# Mutations in an antibody Fv directed at dynein light chain

Target, dynein light chain from Pentapetalae: MEKKKKGHLSEKEKPVMQDDRIHQRSKGRTQDQSPKEELLRLAATAVSCNIRLRSSDMPVHMQERALRCTRSFLDSSSPNLRPNNTHLARALKKEFDSVYGPAWHCVVGKSFGSFVTHSPGGFLYFSLDSLSVLLFQTVVQLVTEPTRS

Starting Fv: VH: EVQLQESGPSLVKPSQTLSLTCSVTGDSIEFEDWSWIRKFPGNKLEYMGYIETEDLTVYHPSLKSRISITRDTSKNQHYLQLSSVTTEDTATYYCANIFRGYWGEGTLVTVSA VL: DIVLTQSPATLSVTPGDSVSLSCRASQSILNFLHWYQQKSHESPRLLIKYASQSLSGIPSRFSGSGSGTDFTLSINSVETEDFGMYFCQQTKSTPFTFGGGTKLEIK

Binder residues carry HC (heavy chain) or LC (light chain), and unprefixed residues belong to the target. Numbering is sequential along each chain. All structures and binding effects are model predictions and may differ from what experiments would show.

The site is largely helical. HC D33 and HC E52 form salt bridges with R65 and R68, respectively. HC F99 rests on V99 and Y100, LC F96 on H61, and LC F32 on P59, M62 and G121. Hydrogen bonds join HC R100 to S98 and LC T94 to E38.

## LC T94→S

With the starting design as parent, LC T94→S lowers predicted affinity. Serine keeps this CDR-L3 position's hydrogen bonds to E38, and HC Y50 gains one to R41, so the contacts do not explain the loss. Threonine stays.

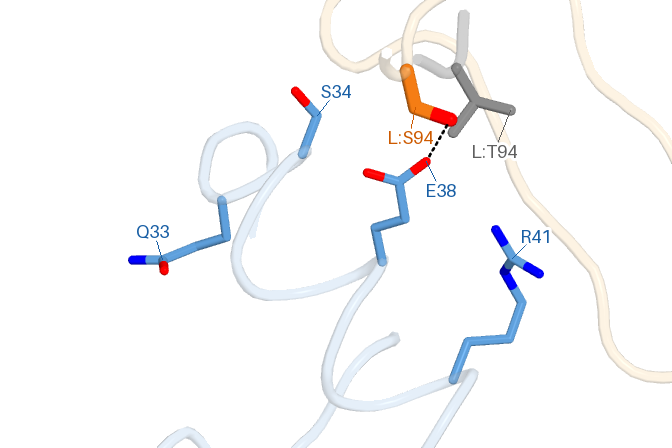
LC T94→S near target E38 and R41, with the old side chain gray, the new one orange and target residues blue. Each close-up shows one of several predicted models, with close polar atoms joined by dashes; only those that persist from model to model count as bonds in the text.

## LC K92→T and LC T94→Q

For LC K92→T with LC T94→Q, the computed effect on complex formation is negligible. In CDR-L3, LC T92 grazes V60 and H61 as well as P59. LC Q94 keeps the backbone hydrogen bond to E38 but trades the side-chain bond for packing against E38 and H61. The pose shifts, and new hydrogen bonds from LC Y50 and LC S93 may compensate. Neither mutation is kept.

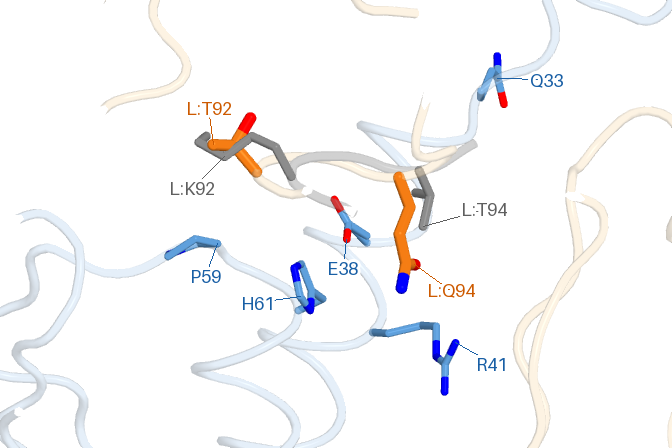
LC K92→T and LC T94→Q with target E38, P59 and H61.

## HC L56→Q and LC K49→I

Owing to HC L56→Q and LC K49→I, the modelled complex weakens sharply. Neither the CDR-H2 leucine nor the framework lysine contacts the target consistently in the parent, and the variant cannot be placed reliably. The cause is unresolved, and both mutations are dropped.

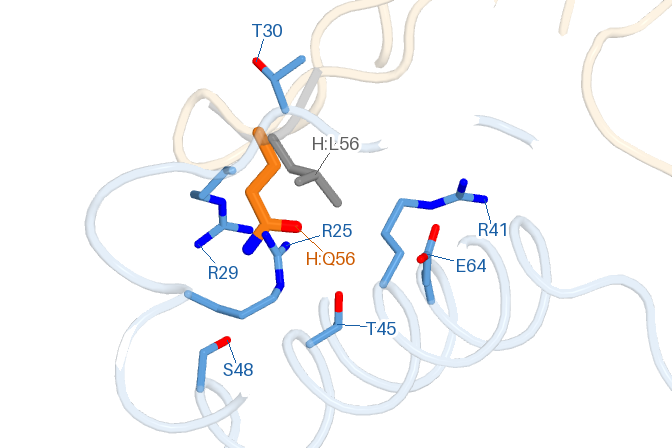
HC L56→Q overlaid on the parent pose, near target R41, T45 and E64.

## LC F32→L

As a result of LC F32→L, much of the predicted affinity is lost. The CDR-L1 phenylalanine lies against P59, M62 and G121, whereas the variant has no dependable pose. A smaller, branched side chain probably cannot cover this patch as a flat ring does. Phenylalanine stays.

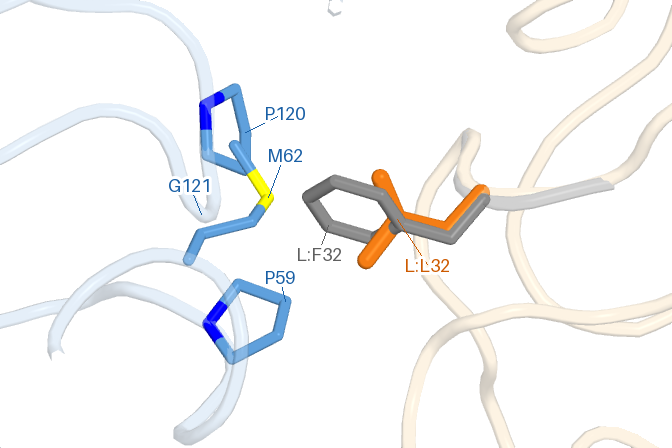
LC F32→L overlaid on the parent pose, with target P59, M62 and G121.

## HC R100→K and LC Q53→R

Compared with the parent, the variant carrying HC R100→K and LC Q53→R is predicted to bind better. In CDR-H3, lysine only brushes S98, to which arginine was hydrogen-bonded. In CDR-L2, the new arginine just reaches P102 and Q137, where glutamine had no stable contact. LC Y50 also gains a hydrogen bond to the Y100 backbone. Neither mutation can be credited alone, and both enter the new parent.

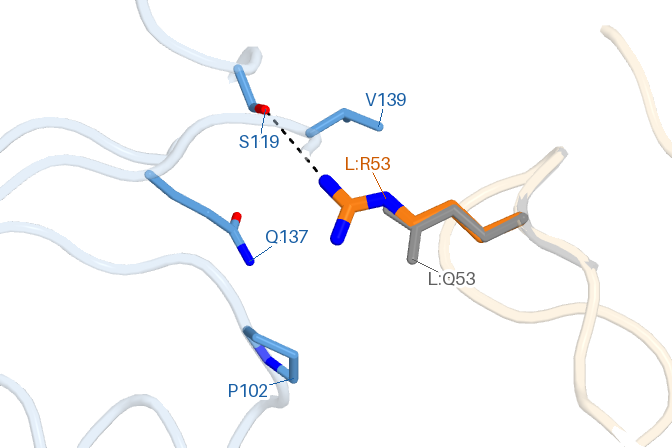
LC Q53→R near target P102 and Q137, with the earlier binder overlaid on the new pose.

## HC L56→Q and LC P95→Q

Consider HC L56→Q with LC P95→Q, a pair expected to worsen binding. HC L56 packs against R68 in this parent, but glutamine scarcely meets it. In CDR-L3, LC Q95 makes a faint new contact with S34. The pose shifts: HC E54 trades its hydrogen bond to S72 for contact with R68, HC E52 loses a salt bridge to R65, and LC K92 loses its packing on P59. Either mutation could be responsible, and neither is kept.

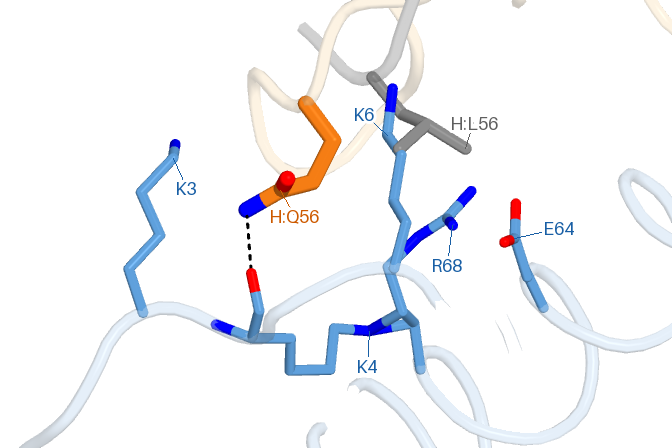
HC L56→Q beside target E64 and R68.

## LC K92→L

Relative to the parent, LC K92→L lowers computed affinity. Lysine rests against P59, while leucine only skims P59 and H61, although HC L56 gains contact with R41. A branched hydrophobic side chain may fit this part of CDR-L3 poorly. Lysine stays.

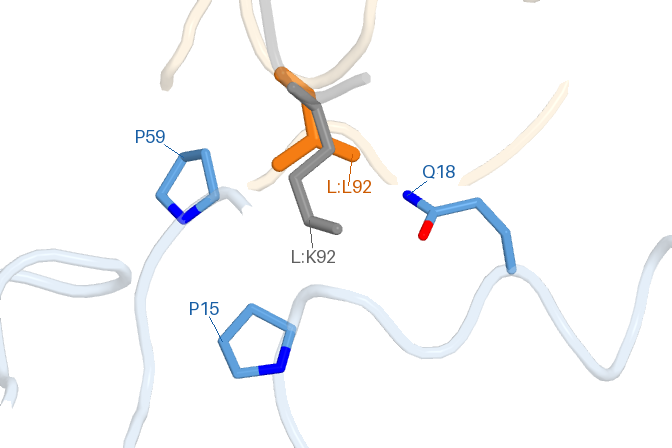
LC K92→L near target P15, Q18 and P59.

## HC E32→Q and LC F32→W

The predicted consequence of HC E32→Q with LC F32→W is a loss in binding. In CDR-H1, glutamine touches S98 as lightly as glutamate does. Tryptophan still covers P59, M62 and G121, but the pose moves. HC K100 gains a hydrogen bond to the S98 backbone, and LC T94 loses its backbone bond to E38. The larger ring may displace the binder, though the lost charge could also matter. Both mutations are dropped.

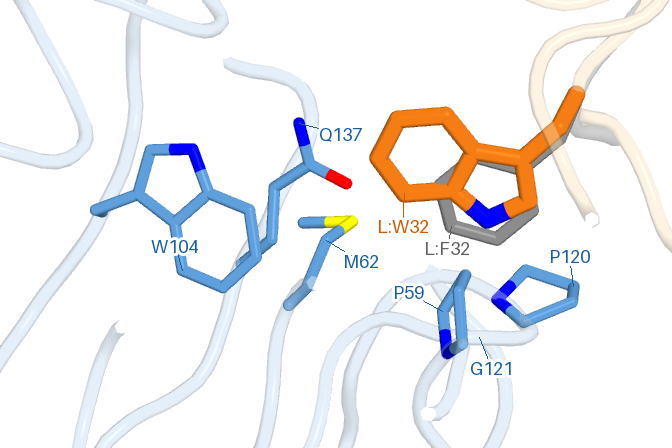
LC F32→W with target P59, M62, W104 and G121.

## LC N31→F

With LC N31→F, the modelled complex becomes far weaker. The CDR-L1 asparagine makes only marginal contact with P120, and no reliable pose emerges for the variant. There may be too little room for a bulky ring beside LC F32. Asparagine stays.

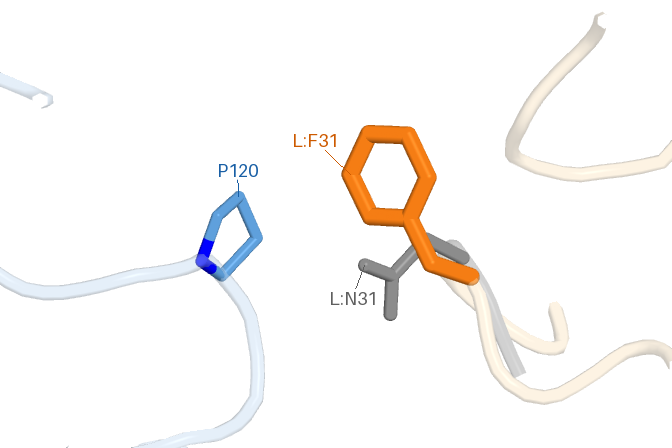
LC N31→F beside target P120.

## HC L56→F

Through HC L56→F, predicted affinity is gained. Both side chains pack against R68, but an aromatic face plausibly suits arginine's flat, charged guanidinium group better than leucine does. HC T53 also gains a hydrogen bond to E95. The mutation is carried forward.

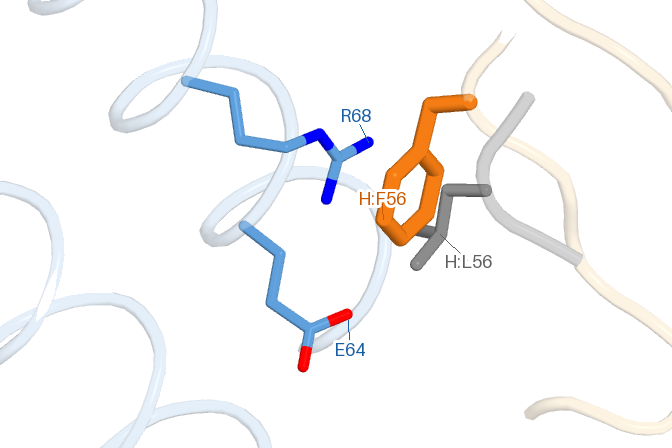
HC L56→F with target E64 and R68.

## LC K92→S

Set against the new parent, the LC K92→S variant is predicted to bind about equally well. Serine exchanges packing on P59 for glancing contact with P59 and H61, much as leucine does. Loss of that packing is therefore unlikely to explain the leucine result by itself. The parent is unchanged.

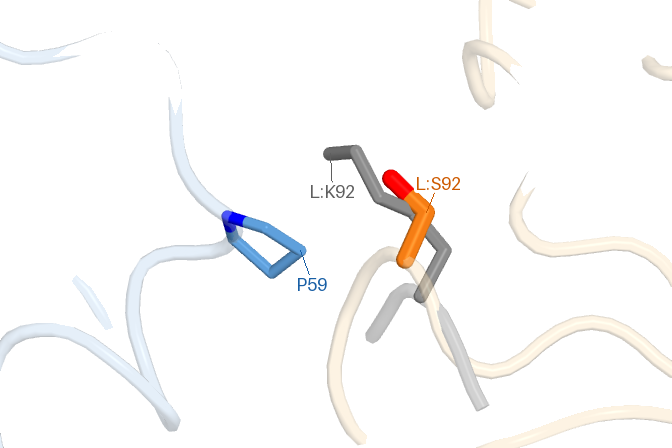
LC K92→S beside target P59.

## HC F56→Y

Consider HC F56→Y, which is expected to leave binding much as it is. The ring remains on R68, adds packing against R41, and forms hydrogen bonds with R41 and E64. HC K64 also gains a salt bridge to E37. The added polar contacts may only repay the cost of removing water from these groups. Phenylalanine stays.

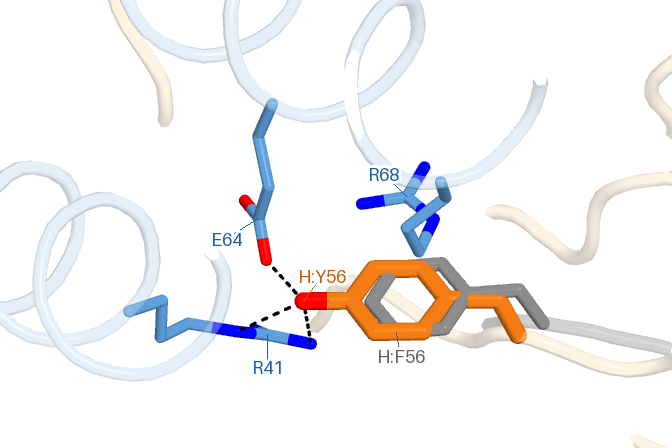
HC F56→Y with target R41, E64 and R68.

## HC F56→D and LC L30→I

With the parent as baseline, HC F56→D plus LC L30→I lowers predicted affinity. Aspartate keeps contact with R68 and adds a salt bridge to it. In CDR-L1, isoleucine settles on P120, where leucine only brushes D57, P120 and G121. As the pose shifts, HC K64 pairs with E37, but HC E32 loses a hydrogen bond to S98 and LC T94 loses packing on H61. A salt bridge may be a poor substitute for the ring, although the paired mutations prevent firm attribution. Neither is kept.

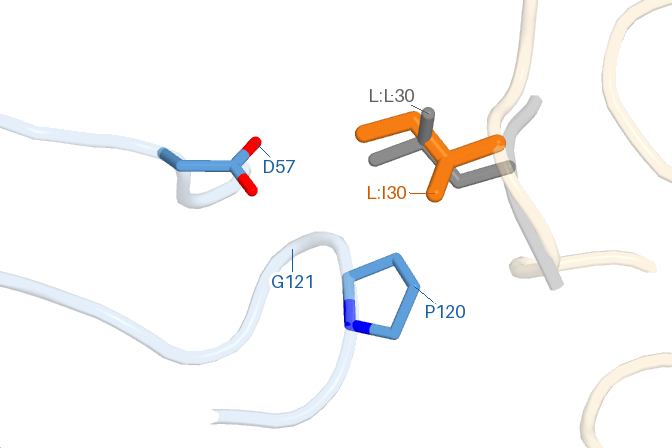
LC L30→I near target D57, P120 and G121.

## HC F56→W

After HC F56→W, the modelled complex stays about as strong as before. The pose adjusts, and tryptophan lies against R68 as phenylalanine does. Together with the tyrosine result, this suggests that aromatic character matters more here than ring size. The parent is retained.

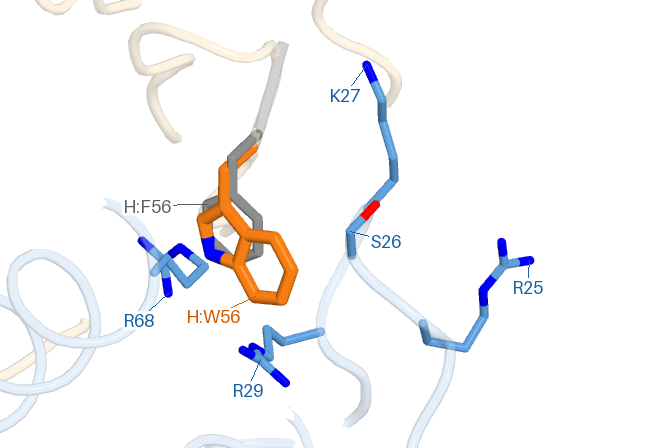
HC F56→W near target R25, R29 and R68.

## HC E52→F

As a result of HC E52→F, computed affinity rises. This CDR-H2 position gives up salt bridges with R65 and R68, and the ring packs against both arginines. In the shifted pose, HC F31 reaches S72, and HC F56 extends to R41 and E64. Hydrogen bonds from HC E32 to S98, HC T53 to E95 and LC Y50 to the Y100 backbone disappear. Broader packing, perhaps with cation–π attraction, appears to outweigh these polar losses. The mutation is carried forward.

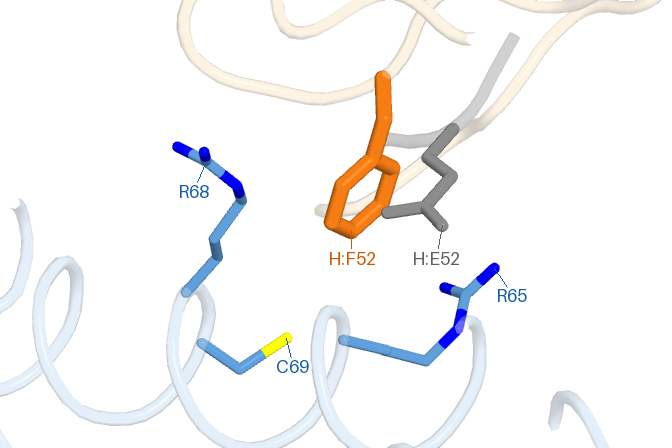
HC E52→F with target R65, R68 and C69.

## HC F99→R

Compared with the parent, the HC F99→R variant is predicted to bind far worse. The CDR-H3 phenylalanine sits against H61, V99 and Y100, while the variant cannot be positioned with confidence. Arginine probably disrupts this largely nonpolar contact and brings a positive charge near R65. Phenylalanine stays.

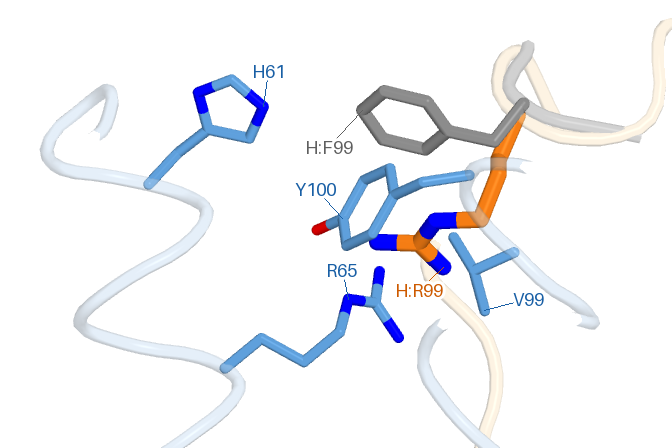
HC F99→R overlaid on the parent pose, with target H61, R65, V99 and Y100.

## Final design

The best design combines HC E52→F, HC L56→F, HC R100→K and LC Q53→R. It is predicted to bind far better than the starting Fv, and its interface is modelled with confidence.

Final Fv: VH: EVQLQESGPSLVKPSQTLSLTCSVTGDSIEFEDWSWIRKFPGNKLEYMGYIFTEDFTVYHPSLKSRISITRDTSKNQHYLQLSSVTTEDTATYYCANIFKGYWGEGTLVTVSA VL: DIVLTQSPATLSVTPGDSVSLSCRASQSILNFLHWYQQKSHESPRLLIKYASRSLSGIPSRFSGSGSGTDFTLSINSVETEDFGMYFCQQTKSTPFTFGGGTKLEIK

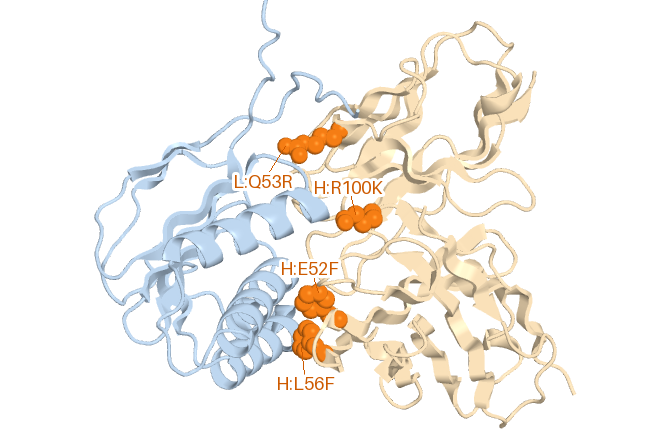
The final complex, with the target pale blue, the binder pale orange and the mutated side chains as orange spheres.

## What the target wants from a binder

The predictions favor aromatic rings against the target's helical arginines. HC F52 covers R65 and R68 and is preferred to glutamate, despite the latter's complementary charge. HC F56 spans R41, E64 and R68; tyrosine and tryptophan do about as well there, although they are tested only alongside HC E52.

Phenylalanine is also favored at HC 99, against H61, V99 and Y100, and at LC 32, against P59, M62 and G121. At LC 94, which hydrogen-bonds to E38 and R41, threonine is preferred to serine. HC K100 and LC R53 are favored as a pair, and in the final complex they bond to S98 and the P102 backbone, respectively. HC D33 on R65, LC F96 on H61 and HC F31 on C69, S72 and E95 also support the interface but remain untested.

The predictions argue against arginine at HC 99, leucine at LC 32 or LC 92, and phenylalanine at LC 31. Glutamine and aspartate at HC 56, tryptophan at LC 32 and isoleucine at LC 49 are suspect, though each appears only with another mutation. Overall, added hydrogen bonds and salt bridges do not reliably improve predicted binding, and well-placed aromatic packing is the more consistent preference.